Client: The target is Transferase hexapeptide (Six repeat-containing protein) from Okibacterium fritillariae.

Target sequence: MTLWIRAWGGNVGAGLTVERGATLRHPPSSGWDIGTAVYLGRNCILDIQPGAVLAIGSRTKIMHFVVIGAETRIEIGEDVQISEFSSVRDANHVIDSPVVIAKSGMKSSAISIGNDVWVGRGSAVLSGAKIESGAVVGANSVVNKGVDSDSIVAGAPARLLRKRQNR

Starting minibinder: MNKLKKKFTKKEFKIIMNILLGFGGRNAFDVAKKIMKEFDKMSKKEVKEELRLYVDMMPNFKFDKEEVEDFLSQ

Here is the predicted structure of the unmutated complex.
């Protein structure tokens, strides 16, 4: 996979691990910037539009059955874990239009995830989310807004539970 | 590039090219050339392992599955 990413113009560090069943909807591009020792789990889907940015920091683990969909920009920092069955998508269908939703196009807003973030299993990170470094997202949560640094959030929509201690 | 043709039969080389062109598009040949230059530095086993990954990652592309599987499993 490293050769493939680089041949399409992307950047990738050493030690990329890709488990079986991972799929691409589009070829890699020059918008791909992947750090060292990144892990991509089984049956992940990378739906990265041509011209979109996908940045993944070093030692970040994208666990099994995660979907990452980028229409414009998704940036994930270092030492992040995106747990199983989560989704990170920077776009939604336009719904306020005279045509059926499937033909209404997309509206996108960049997603950023800082360093040392844990996104719990089965969570959805939605368009425009800004998850600052040290944040924790509980299992089965929906993040549609900013999450302050070192915050523990959960629920749909996610709400602050507390701050991390001893930081 | 010529080194890769020496490692594989003419039939095998056609299978390799079909896999490398799997996404298609205007840049596909230029990308295939870049990948083949790196394959020149690799063993036949290593090339087949890399190609297995590409095939698995393009589930919507129609390959001759029997021919490709026979090639990759050898």
């Amino acid at each position: 996979m490293t050769l493939w990413i680089r041949a399409w113009g992307g950047n990738v560090g050493a030690g990329l691990t890709v488990e079986r069943g991972a799929t691409l909807r589009h070829p890699p591009s020059s918008g791909w910037d992947i750090g060292t020792a990144v892990y991509l789990g089984r049956n992940c889907i990378l739906d990265i539009q041509p011209g979109a940015v996908l940045a993944i920091g070093s030692r970040t683990k994208i666990m099994h059955f995660v979907v990452i969909g980028a229409e414009t920009r998704i940036e994930i920092g270092e030492d992040v874990q995106i747990s199983e069955f989560s989704s990170v998508r920077d776009a939604n269908h336009v719904i306020d239009s005279p045509v059926v939703i499937a033909k209404s196009g997309m509206k996108s807003s960049a997603i950023s995830i800082g360093n040392d973030v844990w996104v719990g299993r089965g969570s959805a990170v939605l368009s425009g989310a800004k998850i600052e470094s040290g944040a924790v997202v509980g299992a089965n949560s929906v993040v549609n807004k900013g999450v302050d640094s070192d915050s523990i959030v959960a629920g749909a929509p996610a709400r602050l539970l507390r701050k991390r201690q001893n930081r | 590039m010529n080194k890769l043709k020496k490692k594989f039969t003419k039939k095998e080389f056609k299978i390799i090219m079909n896999i490398l062109l799997g996404f298609g598009g205007r840049n596909a040949f230029d990308v295939a050339k870049k990948i083949m230059k790196e394959f020149d530095k690799m063993s036949k086993k290593e090339v087949k392992e890399e190609l297995r990954l590409y095939v698995d990652m393009m589930p919507n592309f129609k390959f001759d599955k029997e021919e490709v599987e026979d090639f990759l499993s050898q």

Consultant: The structures and outcomes here are all computed predictions, with no experimental testing behind them.

Client: What does changing the binder's Tyr54 to Trp do?

Consultant: It gives a predicted loss. Either ring, on helix 4, packs against target Trp4. Elsewhere, binder Phe61 picks up target Pro27, but binder Val31 and Lys34 lose target Ala7, suggesting that the larger ring shifts the fit. Tyr54 stays.

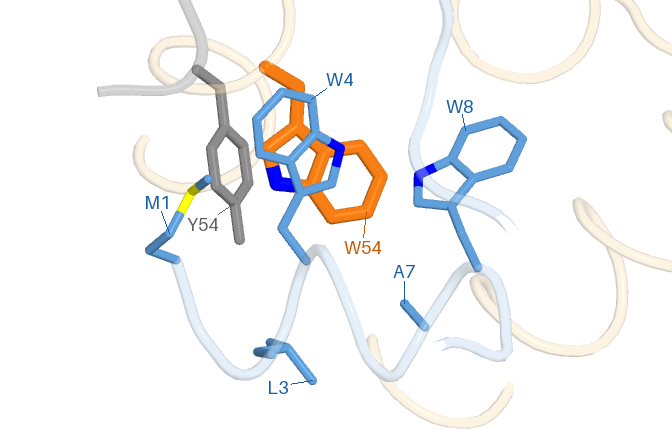
Tyr54 to Trp near target Trp4 and Trp8, with the old side chain gray, the new one orange and target residues blue. Each close-up shows one of several predicted models, with close polar atoms joined by dashes; the text counts only contacts that most of the models share.

Client: What about Phe23 to Val with Asn27 to Asp?

Consultant: This pair is a predicted gain and becomes the baseline. In its loop, Phe23 lies against target Trp4, Trp8, His26 and Pro27, whereas Val keeps only Trp8 and Pro27. Position 27, on helix 3, grazes target Trp8 as either residue. Less bulk may relieve crowding, but neither substitution can be credited separately.

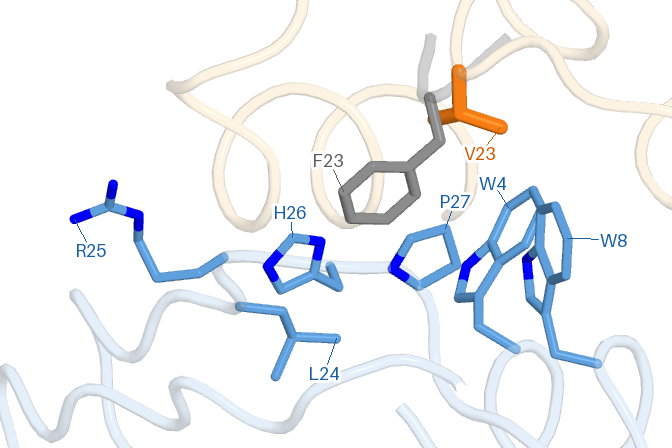
Phe23 to Val beside target Trp4, Trp8, His26 and Pro27.

Client: And Met57 to Ile?

Consultant: A large predicted loss, with no reliable pose. Met57, on helix 4, packs against target Met1 and Trp4 and makes a backbone-to-backbone hydrogen bond with target Leu24. Ile branches close to the backbone and may disturb that arrangement. Met57 stays.

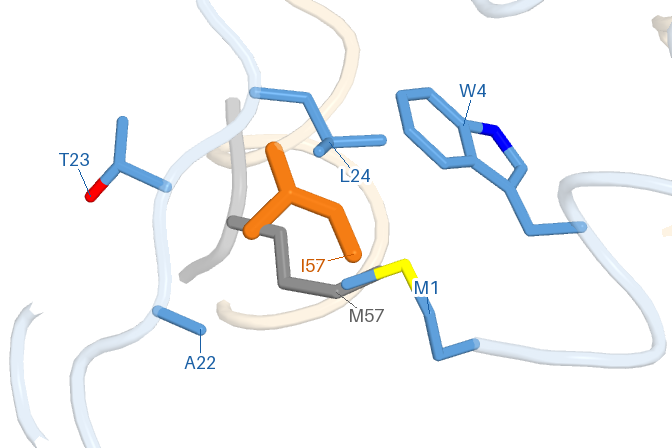
Met57 to Ile near target Met1, Trp4 and Leu24.

Client: How does Tyr54 to Trp fare on the current baseline?

Consultant: Here it brings a predicted gain and is carried forward. Tyr packs on target Trp4 and hydrogen-bonds to Trp8. Trp gives up that bond but spreads across target Trp4, Trp8, Pro27 and Pro28. Replacing the binder's Phe23 plausibly freed room for the broader ring, which would explain why the same substitution lost earlier.

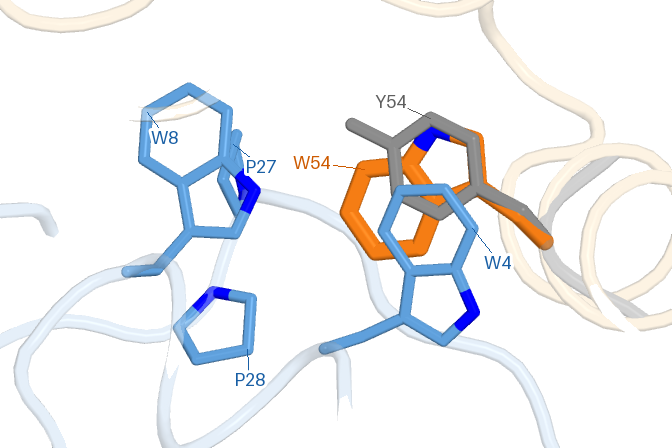
Tyr54 to Trp among target Trp4, Trp8, Pro27 and Pro28.

Client: What happens with Ile35 to Glu and Asn60 to Gly?

Consultant: The predicted loss is large, and the binder's placement becomes uncertain. Ile35, on helix 3, covers target Leu3, Trp4 and Ala7, while Asn60, in a loop, only brushes target Arg25. Burying a charge against that nonpolar patch is the likelier problem, though Gly could also loosen the loop. Neither is kept.

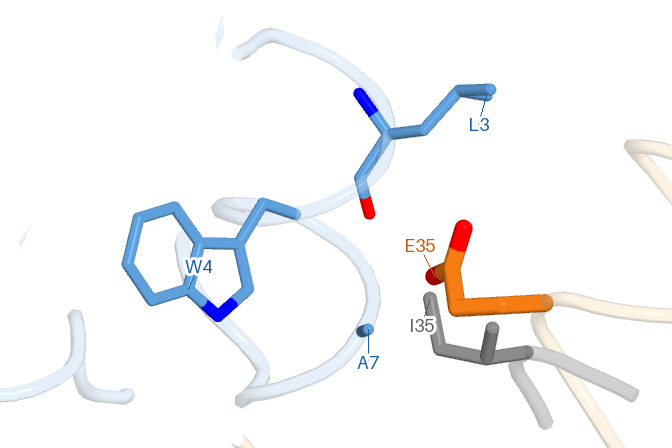
Ile35 to Glu facing target Leu3, Trp4 and Ala7.

Client: And Phe39 to Tyr?

Consultant: That is a large predicted loss too, leaving no dependable pose. Phe39, on helix 3, rests against target Leu3 and Trp4. Tyr adds only a hydroxyl, which may lack room or a hydrogen-bonding partner there. Phe39 stays.

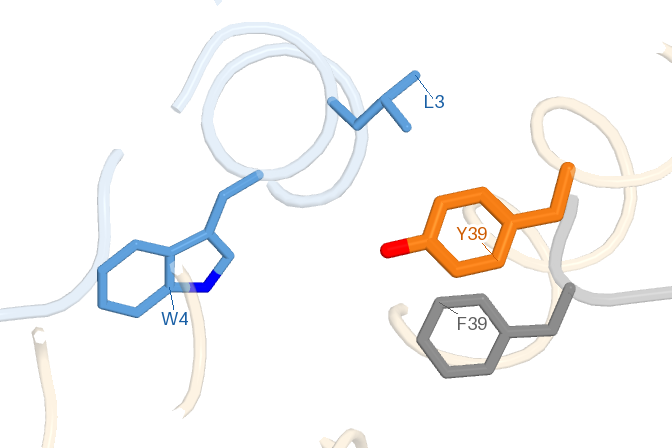
Phe39 to Tyr beside target Leu3 and Trp4.

Client: How about Leu20 to Phe with Leu51 to Val?

Consultant: Together they cause a large predicted loss, so both leucines remain. Leu20 on helix 2 and Leu51 on helix 4 both pack against target Trp4. Phe keeps that contact, but the shorter Val hardly reaches it. A gap at 51 or crowding at 20 could be responsible.

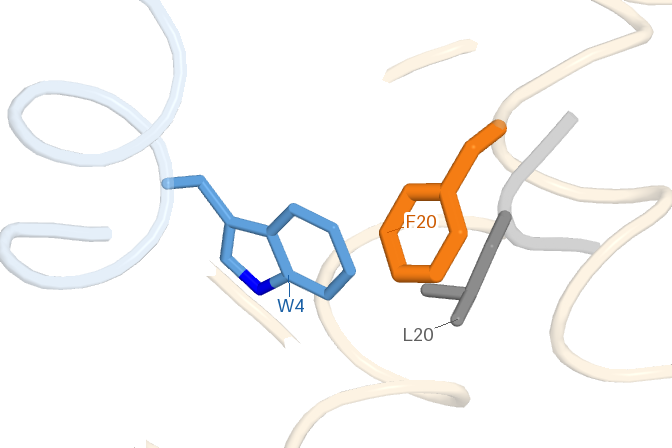
Leu20 to Phe next to target Trp4.

Client: What of Leu20 to Val with Leu53 to Met?

Consultant: The baseline holds, as this variant shows a large predicted loss and no trustworthy pose. Val may be too short to replace Leu20 against target Trp4. Leu53, on helix 4, only skims target Met1 and Trp4, but its substitution could contribute too.

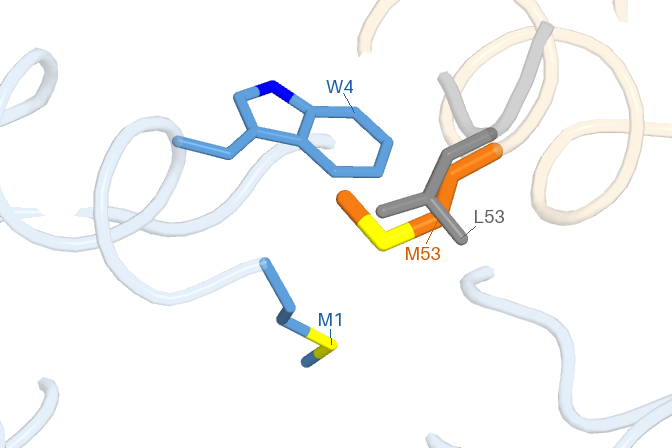
Leu53 to Met near target Met1 and Trp4.

Client: And Met57 to Lys?

Consultant: A large predicted loss follows, without a settled pose. In the baseline, Met57 touches target Met1 and keeps its backbone bond to target Leu24. Lys is unbranched but charged. Taken with the Ile result, this suggests the site prefers a chain both flexible and nonpolar, so Met stays.

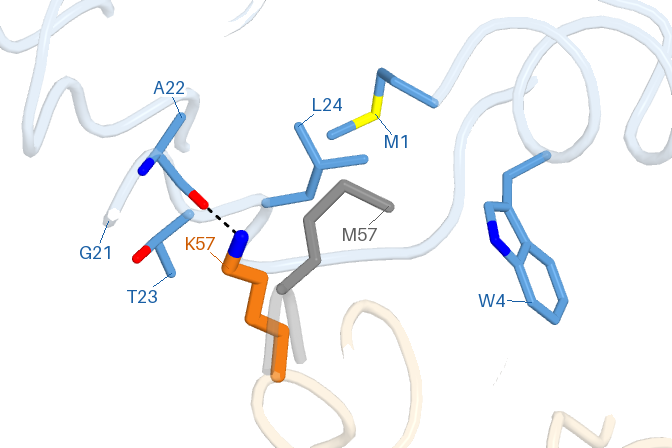
Met57 to Lys near target Met1, Trp4 and Leu24.

Client: What about Val31 to Tyr, Ile35 to Met and Glu50 to Thr together?

Consultant: They produce a large predicted loss, with no convincing pose, and are dropped. Val31, on helix 3, sits against target Ala7 and Trp8, where Tyr may be too bulky. Glu50, on helix 4, packs on target Leu3 and hydrogen-bonds to Trp4 through both backbone and side chain, and Thr may lack the reach. Met's effect on the packing against target Leu3, Trp4 and Ala7 cannot be separated out.

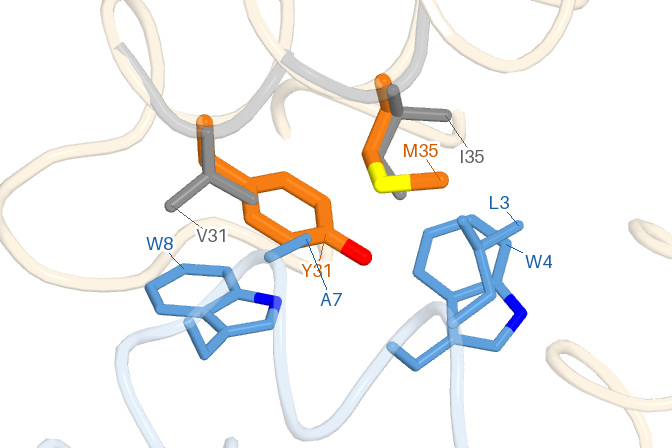
Val31 to Tyr and Ile35 to Met, laid onto the earlier design's pose, with target Leu3, Trp4, Ala7 and Trp8.

Client: And Leu20 to Met with Phe39 to Met?

Consultant: This also scores as a large predicted loss, and the pose is unresolved. Both original residues press on target Trp4, and Phe39 also meets Leu3. Methionines remain nonpolar, so shape or rigidity probably matters at one or both sites. The baseline stands.

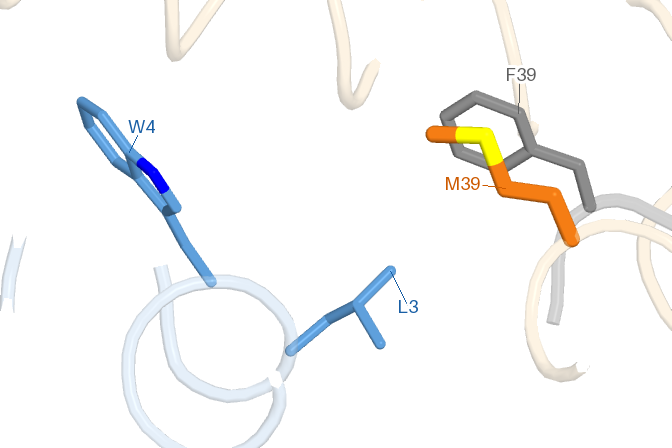
Phe39 to Met beside target Leu3 and Trp4.

Client: What does Glu50 to Gln do?

Consultant: The prediction is essentially unchanged. Gln preserves the packing on target Leu3 and the hydrogen bonds to Trp4, so the negative charge seems dispensable. The baseline keeps Glu.

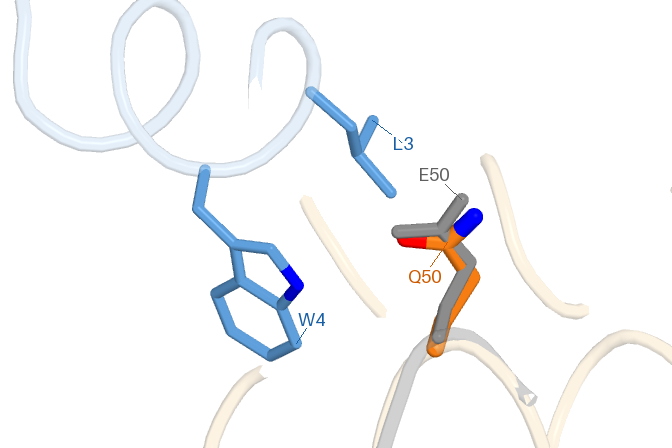
Glu50 to Gln beside target Leu3 and Trp4.

Client: How about Trp54 to Ile with Asp56 to Ser?

Consultant: Expect a large predicted loss, with no clear pose. Ile probably cannot span target Trp4, Trp8, Pro27 and Pro28 as the flat ring does. Asp56, also on helix 4, has only a glancing contact with target Thr23, making it the weaker suspect. Neither substitution is adopted.

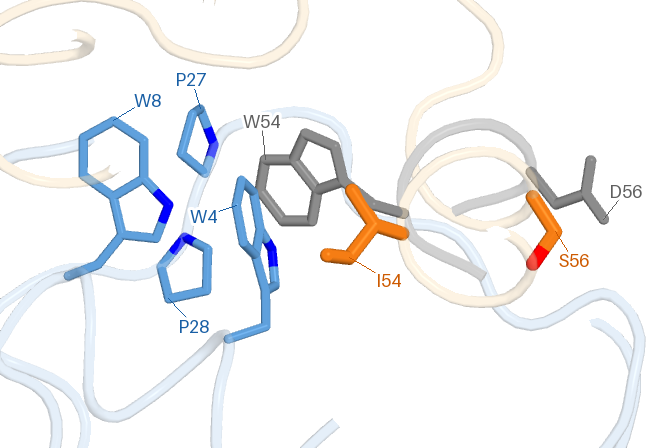
Trp54 to Ile and Asp56 to Ser, with target Trp4, Trp8, Pro27 and Pro28.

Client: And Leu51 to Ala?

Consultant: On its own, it causes a large predicted loss. Leu packs on target Trp4, whereas Ala makes no consistent target contact. Binder Trp54 also loses target Pro27, and a new hydrogen bond from binder Lys34 to the backbone of target Ala7 does not compensate. As with Val here, a shorter chain probably leaves a gap. Leu51 stays.

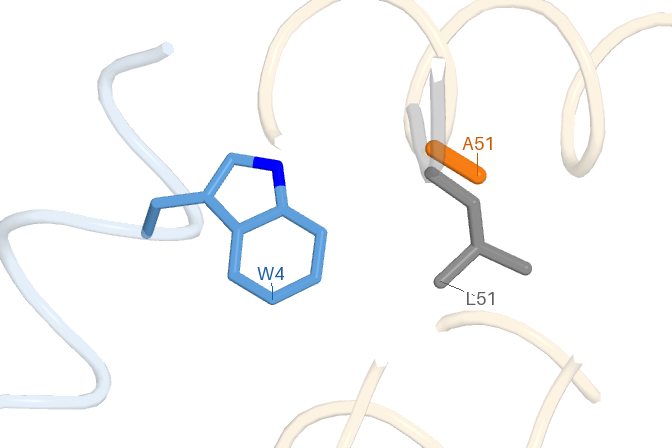
Leu51 to Ala next to target Trp4.

Client: What about Val31 to Ala, Ile35 to Met and Glu50 to Gln?

Consultant: The combination yields a predicted gain and becomes the baseline. Ala31 still meets target Ala7 and Trp8, and Met35 still covers target Leu3, Trp4 and Ala7. Gln50 retains the hydrogen bonds to target Trp4 but loses Leu3. Binder Asp27 and Ala28 now pack on target Trp8, so the smaller Ala31 may let helix 3 settle closer. Gln alone was neutral and Met35 also appeared in a losing variant, so no single substitution earns the credit.

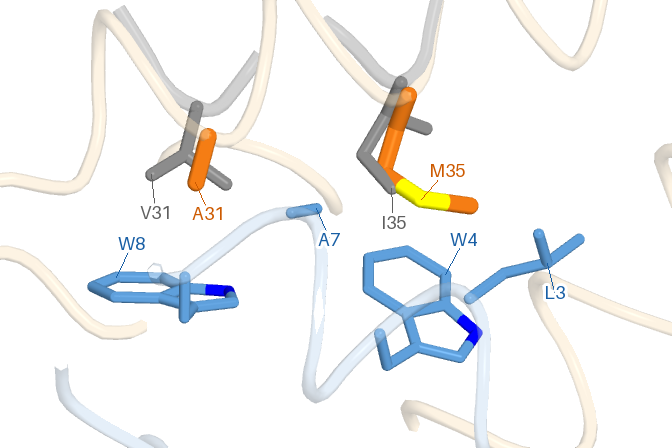
Ile35 to Met and Val31 to Ala facing target Leu3, Trp4, Ala7 and Trp8.

Client: Which design is best overall?

Consultant: That last variant, with a large predicted gain over the start and a confidently modelled interface. It carries Phe23 to Val, Asn27 to Asp, Val31 to Ala, Ile35 to Met, Glu50 to Gln and Tyr54 to Trp.

Final sequence: MNKLKKKFTKKEFKIIMNILLGVGGRDAFDAAKKMMKEFDKMSKKEVKEQLRLWVDMMPNFKFDKEEVEDFLSQ

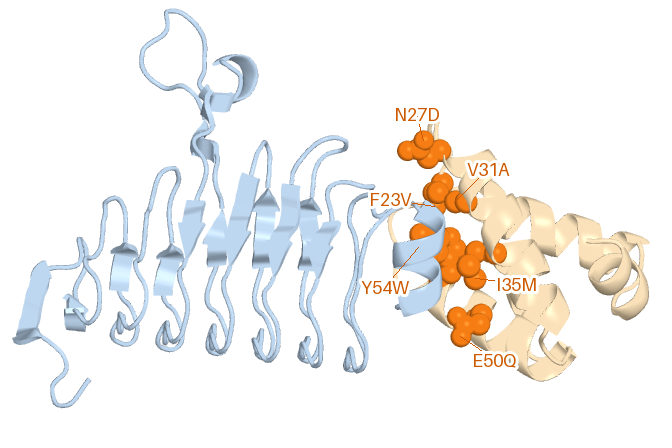
The whole final complex, with the target pale blue, the binder pale orange and side chains that differ from the start as orange spheres.

Client: What does this target want from a binder?

Consultant: The predictions favor close nonpolar packing around the target helix bearing Leu3, Trp4, Ala7 and Trp8. Target Trp4 is central, enclosed by binder Leu20, Met35, Phe39, Leu51 and Trp54, with Gln or Glu at 50 supplying hydrogen bonds. Trp54 also reaches target Pro27 and Pro28, but is favored only with Val23 and Asp27 in place. Small residues at binder positions 23 and 31 appear to suit target Trp8, while flexible, nonpolar Met57 holds the backbone link to target Leu24.

The predictions argue against shortening Leu51, adding a hydroxyl to Phe39, and putting Ile or Lys at 57. Less certainly, since these substitutions came in combinations, they disfavor replacing Leu20, charge at 35, bulk at 31, a short chain at 50 and losing the ring at 54.